User: What surface does this minibinder cover on its target, a transposase IS200-like domain-containing protein from Bacteroidota?

Target: MSRKYKFHNPDGTYFVTFAVNGWVDVFTTNQYKDILIDNLAYCCQNKGLEIFAWCIMTNHVHFIARATGQESFSDILRDFKKFTSKAVTKAIQENDRESRKEWLLEQFATENGYRFWRPDNKPIEVWSNKVIQQKLNYIQCNPVKAGLVLRPEDYVYSSALSYSGQTGLLEITLLS

Starting binder: QSFPFQIGGGKSDEALKKVVKEHLKDATSPEIRKPLEELYSALEKKAPKKEIRKKWIALADLAFEQGNADLIDDLTN

Predicted starting complex, target first:
């Protein structure tokens, strides 16, 4: 059984990062990012996930979230990682337009299937609205720092649209 | 299509050296300092791209395991 970082406060708010195994730039393709969006939305609608901020970069994802329902935050994240690992690898296998297909699948292949996500992430509990707002701004500025866009709100695969007063790809809880 | 991804999120070796050098200023544990120094040294001596990529991945993996989002993003942005 793999070792996981324990969530010290089950009701706490956490800054979380998921990274693609080998740091492969899978999320240059919108189809694969949309799988993550659909599954985050599912977790919000059905598992009590509450998202305050998020950003999908080319090989990793940041978000600030908590669990509000019956499922623990740890279980929500475990299930999300398991499902999206299968869904993204299947989408790669089935994408006839994916020029990197053979190489991508080789990077993720294991004896028993595929390992898409890097294990052993370390969620960071965020204790105050000030710290959460600092992390939120940090997350939403990443696409600018990466040179993907000139302004945070120009990047549709983050919560920056929601905080600018526009409709984003995910329904989130705005911090005031 | 050729090999589809770039070391350091497309940074030049000089830009990556600057990132590594800035993080060395704050590195207090041998666990993170050594991989930072190894990548810096490989960049300084203009090691083969394969060697630089291997050291870059090792550093990024360690930053991820430590929850060091700043280093992750500096390496990948």
């Amino acid at each position: 059984m793999s070792r996981k970082y324990k969530f010290h406060n089950p009701d706490g708010t956490y800054f979380v990062t998921f990274a693609v195994n080998g740091w492969v730039d899978v999320f240059t393709t919108n189809q694969y990012k949309d799988i993550l969006i659909d599954n985050l939305a599912y977790c919000c609608q059905n598992k009590g996930l509450e998202i305050f901020a998020w950003c999908i970069m080319t090989n990793h994802v940041h978000f600030i979230a908590r669990a509000t329902g019956q499922e623990s935050f740890s279980d929500i994240l475990r299930d999300f990682k398991k499902f999206t690992s299968k869904a993204v690898t299947k989408a790669i296998q089935e994408n006839d337009r994916e020029s990197r297909k053979e190489w991508l699948l080789e990077q993720f292949a294991t004896e028993n299937g595929y390992r898409f996500w890097r294990p052993d992430n370390k969620p960071i509990e965020v204790w105050s609205n000030k710290v959460i707002q600092q992390k939120l701004n940090y997350i939403q500025c990443n696409p600018v720092k990466a040179g993907l866009v000139l302004r945070p709100e120009d990047y549709v695969y983050s919560s920056a649209l929601s905080y600018s007063g526009q409709t984003g790809l995910l329904e989130i809880t705005l911090l005031s | 299509q050729s090999f589809p991804f770039q070391i350091g999120g497309g940074k030049s070796d000089e830009a990556l050296k600057k990132v590594v050098k800035e993080h060395l200023k704050d590195a207090t544990s041998p666990e993170i300092r050594k991989p930072l120094e190894e990548l810096y040294s490989a960049l300084e001596k203009k090691a083969p791209k394969k060697e630089i990529r291997k050291k870059w991945i090792a550093l990024a993996d360690l930053a991820f395991e430590q929850g060091n989002a700043d280093l992750i993003d500096d390496l990948t942005n």

Expert: It covers a mixed aromatic and polar surface of strands, loops and helices. The binder's third helix lies against target Trp23 and Arg118, its fourth reaches target His60, His62, Tyr138 and Asn142, and its N-terminal loop rests on target Trp103. All structures and outcomes here are computed predictions, with no experimental check.

User: What does Glu65→Lys do in the binder's third helix?

Expert: The candidate ranks about level with the start, which remains the current lead. Glu65 forms a salt bridge with target Arg118 but sits near the negative charge of target Asp120. Lysine loses the bridge and puts a positive charge near Arg118 instead. With neighbors of both signs, neither charge seems to have a clear advantage.

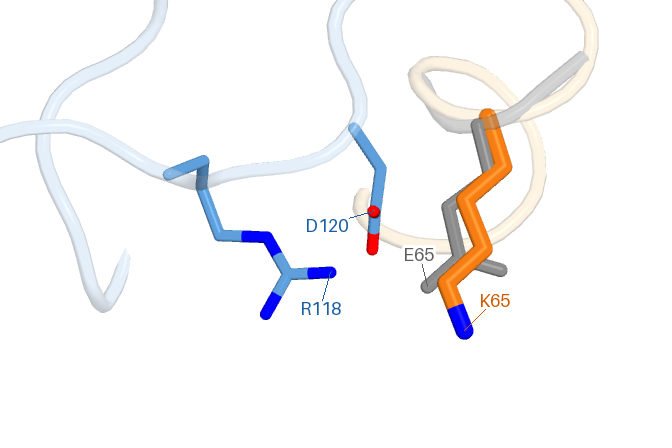
Glu65→Lys is shown with the old side chain in gray, the new one in orange, and target Arg118 and Asp120 in blue. Only one of the repeated predictions is pictured each time, with dashes for its possible hydrogen bonds; the description keeps to bonds found in a majority of the models.

User: And Glu65→Lys + Gln66→Glu?

Expert: The ranking is essentially unchanged, so neither change is kept. Lys65 gives up the salt bridge to target Arg118 and only grazes target Asp120 and Lys122. Binder position 66 brushes Lys122 as either glutamine or glutamate, so the added charge finds no firm partner.

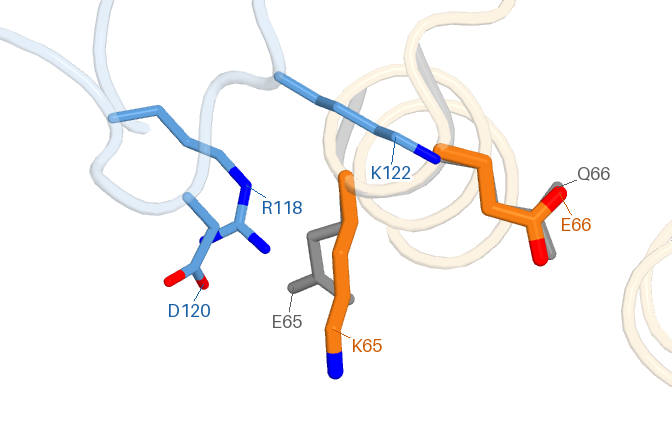
Glu65→Lys + Gln66→Glu appears beside target Arg118, Asp120 and Lys122.

User: How does Glu65→Trp fare?

Expert: It ranks worse and is dropped. In place of the salt bridge, tryptophan lies against target Arg3 and Asp120, hydrogen-bonds to Asp120 and makes a backbone hydrogen bond to target Tyr5. Elsewhere, binder Phe3 and Ile57 gain contacts, but binder Phe5 leaves target Trp103, and binder Ile72 and Thr76 leave target His60. Accommodating the bulky ring may cost more across the interface than it adds locally.

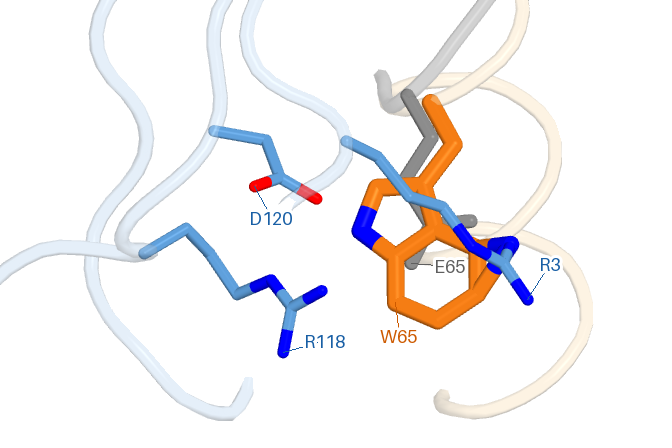
Glu65→Trp is drawn with target Arg3, Arg118 and Asp120.

User: What about Asp73→Asn, in the fourth helix?

Expert: This change is predicted to impair binding. Asp73 hydrogen-bonds to target His60, His62, Tyr138 and Asn142. Asparagine keeps the bond to Asn142 and still touches Tyr138, but loses both histidines, while binder Ile72 also slips off His60. The two side chains are nearly the same size, which suggests that the site depends on the carboxylate's charge or its two accepting oxygens.

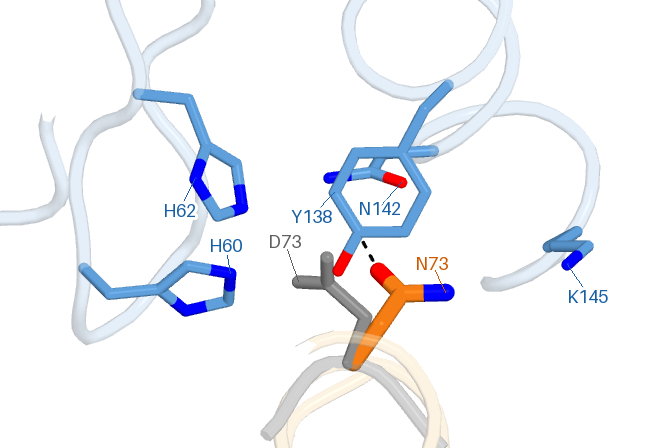
Asp73→Asn is shown among target His60, His62, Tyr138, Asn142 and Lys145.

User: Where does Phe3→Glu + Asp73→Ile land?

Expert: It scores below the current lead. In the binder's N-terminal loop, Phe3 rests on target Trp103, whereas glutamate finds no lasting contact. Ile73 meets target Phe15 and Tyr138, but its side chain cannot make aspartate's hydrogen bonds. New contacts, including a salt bridge from binder Asp70 to target Lys135, evidently do not compensate. Either change could contribute to the drop.

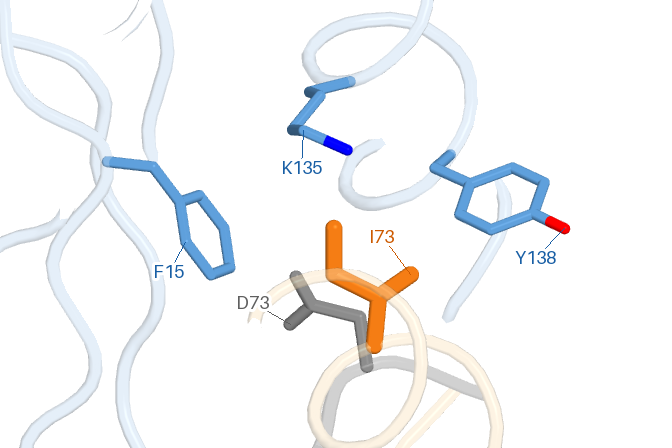
Asp73→Ile is shown near target Phe15, Lys135 and Tyr138, with the old binder laid onto the new pose.

User: What comes of Asp61→Glu + Ala69→Ser?

Expert: The pair ranks far worse. In the current lead, Asp61 on the third helix hydrogen-bonds to target Trp23 and forms a salt bridge with target Arg118. Ala69 on the fourth sits against target Phe15, with a backbone hydrogen bond to target Tyr138. The altered binder cannot be placed reliably on the target, so there are no new contacts to compare. A longer acid might misalign its bonds, or a hydroxyl might sit poorly against the aromatic ring, but the two effects cannot be separated.

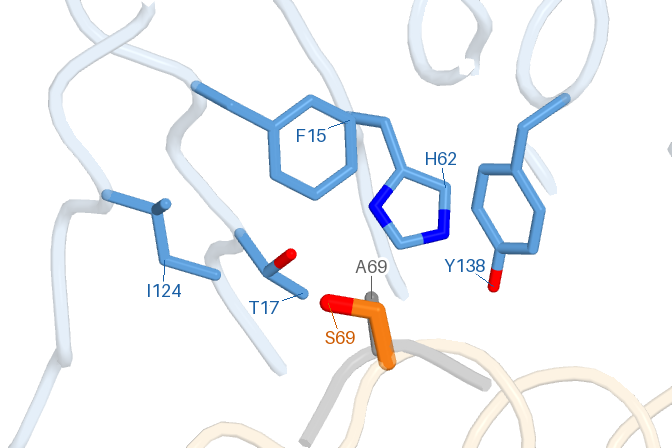
Ala69→Ser is drawn with target Phe15, Thr17, His62, Ile124 and Tyr138.

User: What happens with Asp73→Met?

Expert: The candidate ranks lower. Methionine lies against target His62 and Tyr138 without any of aspartate's hydrogen bonds. The binder also shifts, and its Ile72 loses target Trp23 and His60. A long nonpolar side chain appears to be a poor match for this cluster of polar groups.

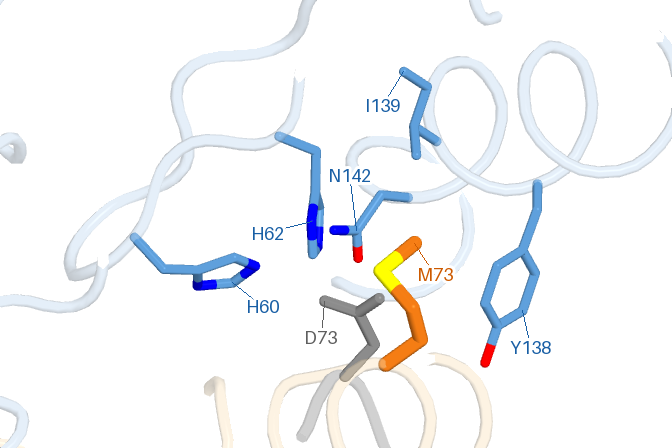
Asp73→Met appears among target His60, His62, Tyr138, Ile139 and Asn142.

User: How does Phe5→Met + Asp73→Ile compare?

Expert: It is predicted to impair binding, so the starting design is still the current lead. Met5 gives up phenylalanine's contact with target Trp103 and only skims target Asp25. Ile73 rests against target Tyr138, Asn142 and Lys145, again without the hydrogen bonds. The loop change may share the blame, though every candidate lacking Asp73 has ranked lower, which points to that polar network.

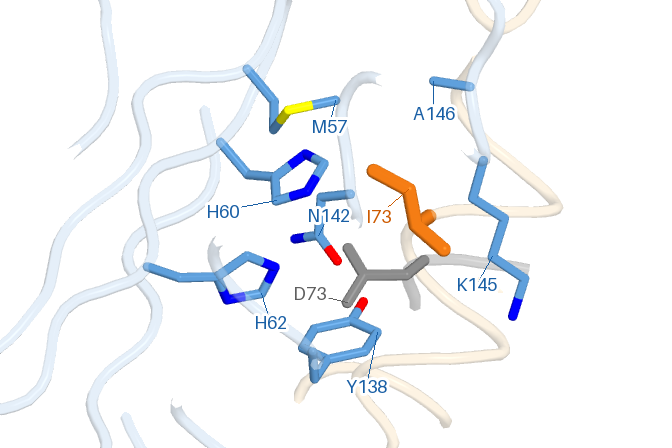
Asp73→Ile is shown with nearby target residues, including His60, His62, Tyr138, Asn142 and Lys145.

User: What does Arg53→Phe do in the third helix?

Expert: It ranks better and becomes the current lead. The local contacts do not explain why: arginine only grazes target Gly22 and Trp103, and phenylalanine holds no consistent contact at all. Over in the N-terminal loop, binder Gln6 gains a hydrogen bond between its backbone and that of target Asp25, and it also lies against and hydrogen-bonds to target Arg100. The benefit may therefore be indirect.

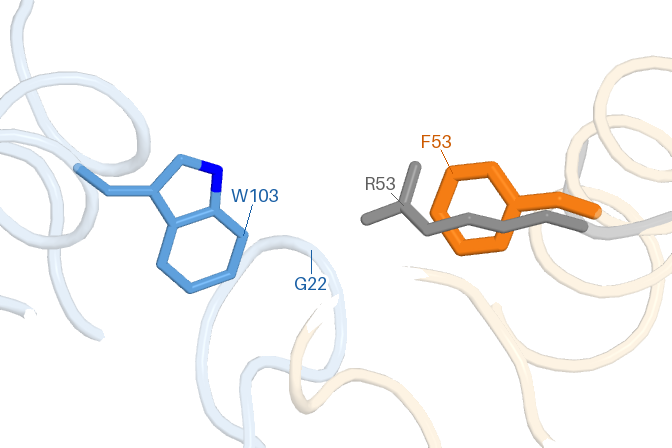
Arg53→Phe is drawn beside target Gly22 and Trp103.

User: And Phe64→Val, further along that helix?

Expert: This candidate scores far below the current lead. Phe64 fills a broad site lined by target Thr17, Phe18, Ala19, Trp23, Arg118, Asp120 and Asn121. Of those, valine reaches only Trp23 and Asn121, although its backbone gains a hydrogen bond to the backbone of target Lys122. The new contacts of binder Gln6 also disappear. Valine is probably too short to fill the site, and a side chain that branches so near the backbone is generally less comfortable in a helix.

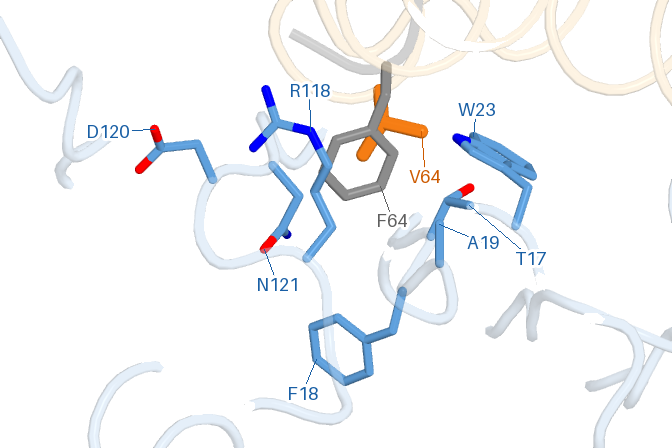
Phe64→Val appears among target Thr17, Phe18, Ala19, Trp23, Arg118, Asp120 and Asn121.

User: What about Phe64→Leu?

Expert: Leucine is predicted to improve binding, and it joins Phe53 in the current lead. It lets go of target Phe18 and Asp120 but keeps target Thr17, Ala19, Trp23, Arg118 and Asn121, and it adds the backbone bond to target Lys122. Valine makes that bond too, and both candidates lose the binder's Gln6 contacts, so neither feature explains the gap between them. More likely, leucine is long enough to fill the site while fitting it more easily than a rigid ring.

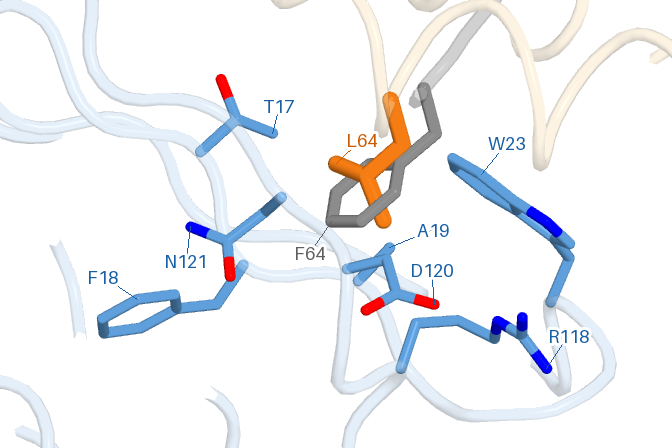
Phe64→Leu appears among target Thr17, Phe18, Ala19, Trp23, Arg118, Asp120 and Asn121.

User: Where does Phe53→Arg + Gln66→Glu rank?

Expert: It comes out about even with the current lead and is not kept. Phe53 now brushes target Gly22, while the restored arginine lightly touches target Gly22, Trp103 and Gln107. Binder position 66 stays at the fringe of target Lys122 and Ile124 with either side chain. Binder Pro4 picks up target Trp103, and binder Glu65 makes a backbone hydrogen bond to target Tyr5, with no clear net effect. Phe53 may matter little once Leu64 is present.

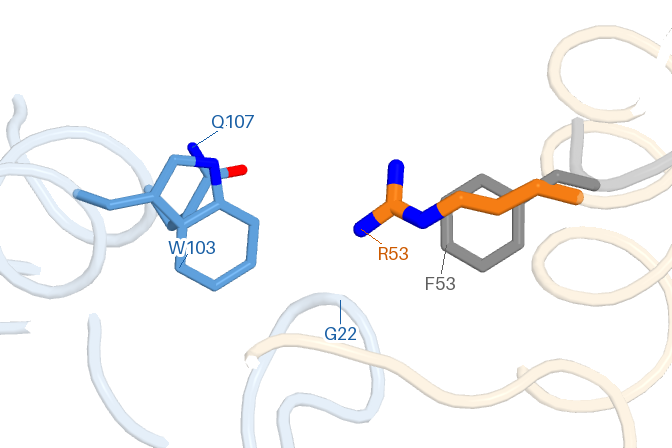
Phe53→Arg is shown near target Gly22, Trp103 and Gln107.

User: How does Asp70→Glu do in the fourth helix?

Expert: The ranking hardly moves, so Asp70 stays. Aspartate scarcely reaches target Tyr138, whereas glutamate, one carbon longer with the same charge, lies against it. That extra contact seems to be worth little.

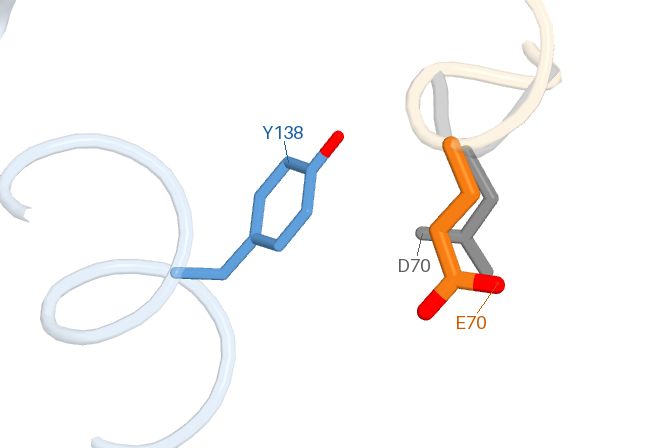
Asp70→Glu is drawn beside target Tyr138.

User: What happens with Phe53→Arg + Ala60→Met?

Expert: The candidate ranks higher, and both changes pass into the current lead alongside Leu64. Where Phe53 only grazes target Gly22, Arg53 hydrogen-bonds to target Gln107. On the third helix, Met60 sits against target Trp23 as alanine does, but offers the ring a larger, flexible nonpolar surface. Nearby contacts rearrange: binder Pro4 takes over from Phe3 on target Trp103, and binder Thr76 trades target Trp23 and His60 for a hydrogen bond to target Asn59. Fuller cover of Trp23 is a plausible reason for the gain, but Met60 is not tested alone, so the credit belongs to the pair.

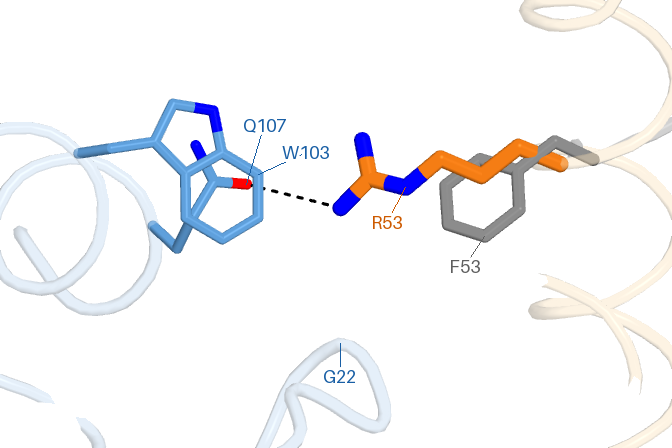
Phe53→Arg is drawn with target Gly22, Trp103 and Gln107.

User: What does Asp70→Glu do on this background?

Expert: It again scores about the same and is left out. Glutamate once more turns a faint touch on target Tyr138 into a fuller contact. Two similar results suggest that this position accepts either acid.

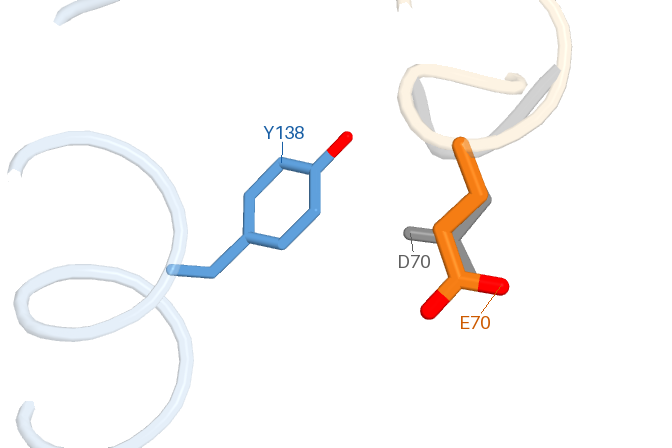
Asp70→Glu appears next to target Tyr138.

User: And Glu65→Lys on the current lead?

Expert: Predicted binding is essentially unchanged, and Glu65 remains. Here glutamate has no salt bridge to target Arg118. It makes a backbone hydrogen bond to target Tyr5 and lies against target Asp120, despite their like charges. Lysine only skims target Asp120 and Lys122, so relief from repulsion may offset the lost contacts.

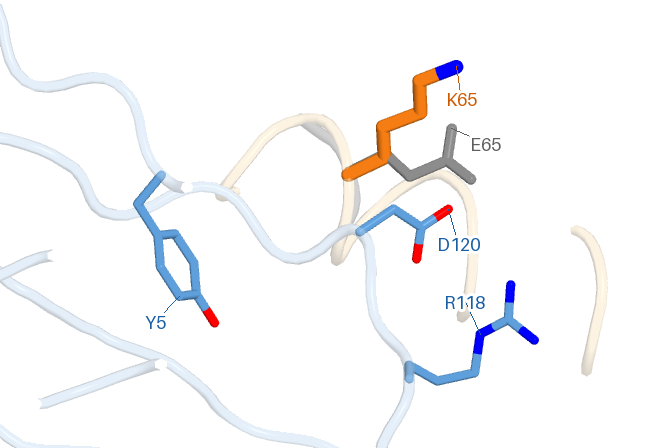
Glu65→Lys is shown with target Tyr5, Arg118 and Asp120.

User: How does Pro4→His fare in the N-terminal loop?

Expert: It ranks about level with the current lead and is not adopted. Proline rests on target Trp103, while histidine lies against target Arg100 instead. One contact appears to stand in for the other.

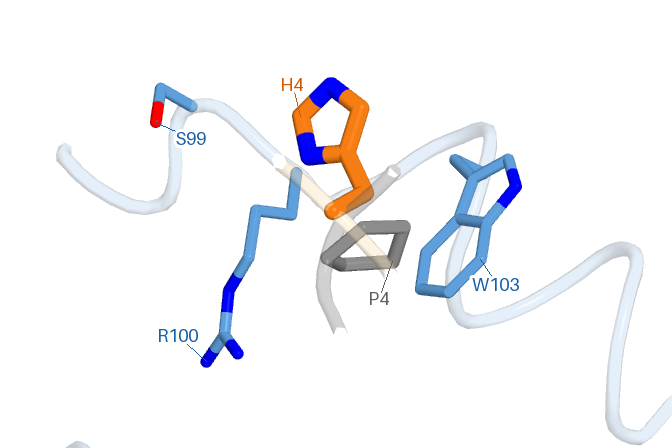
Pro4→His is drawn near target Ser99, Arg100 and Trp103.

User: Which design ranks best overall?

Expert: The best carries Ala60→Met + Phe64→Leu, with position 53 back at its original arginine. It ranks far better than the start, and its interface is predicted with confidence.

Final binder: QSFPFQIGGGKSDEALKKVVKEHLKDATSPEIRKPLEELYSALEKKAPKKEIRKKWIALMDLALEQGNADLIDDLTN

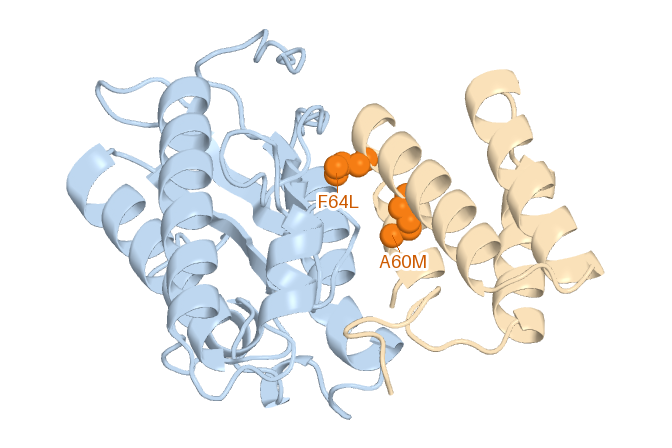
The whole final complex is shown with the target in pale blue, the binder in pale orange, and the side chains from Ala60→Met + Phe64→Leu as orange spheres.

User: What does this target want from a binder?

Expert: The predictions favor nonpolar cover around target Trp23, supplied by binder Trp56, Met60, Leu64 and Ile72. At position 64, leucine ranks above phenylalanine and valine far below it, so a medium-sized side chain with enough reach seems to fit best. Met60 is favored in combination with Arg53, which hydrogen-bonds to target Gln107.

They also favor aspartate at binder position 73, bonded to target His60, His62, Tyr138 and Asn142. Candidates with an amide or a nonpolar side chain there all rank lower. Binder Asp61, paired with target Arg118, and the small Ala69, against target Phe15, are best retained, although the evidence comes only from changing them together. Nonpolar loop residues on target Trp103 look worth keeping too, but Phe3 and Phe5 are never changed alone.

Binder positions 4, 66 and 70 tolerate the substitutions tried, and position 65 takes either charge, though the predictions disfavor a bulky tryptophan there.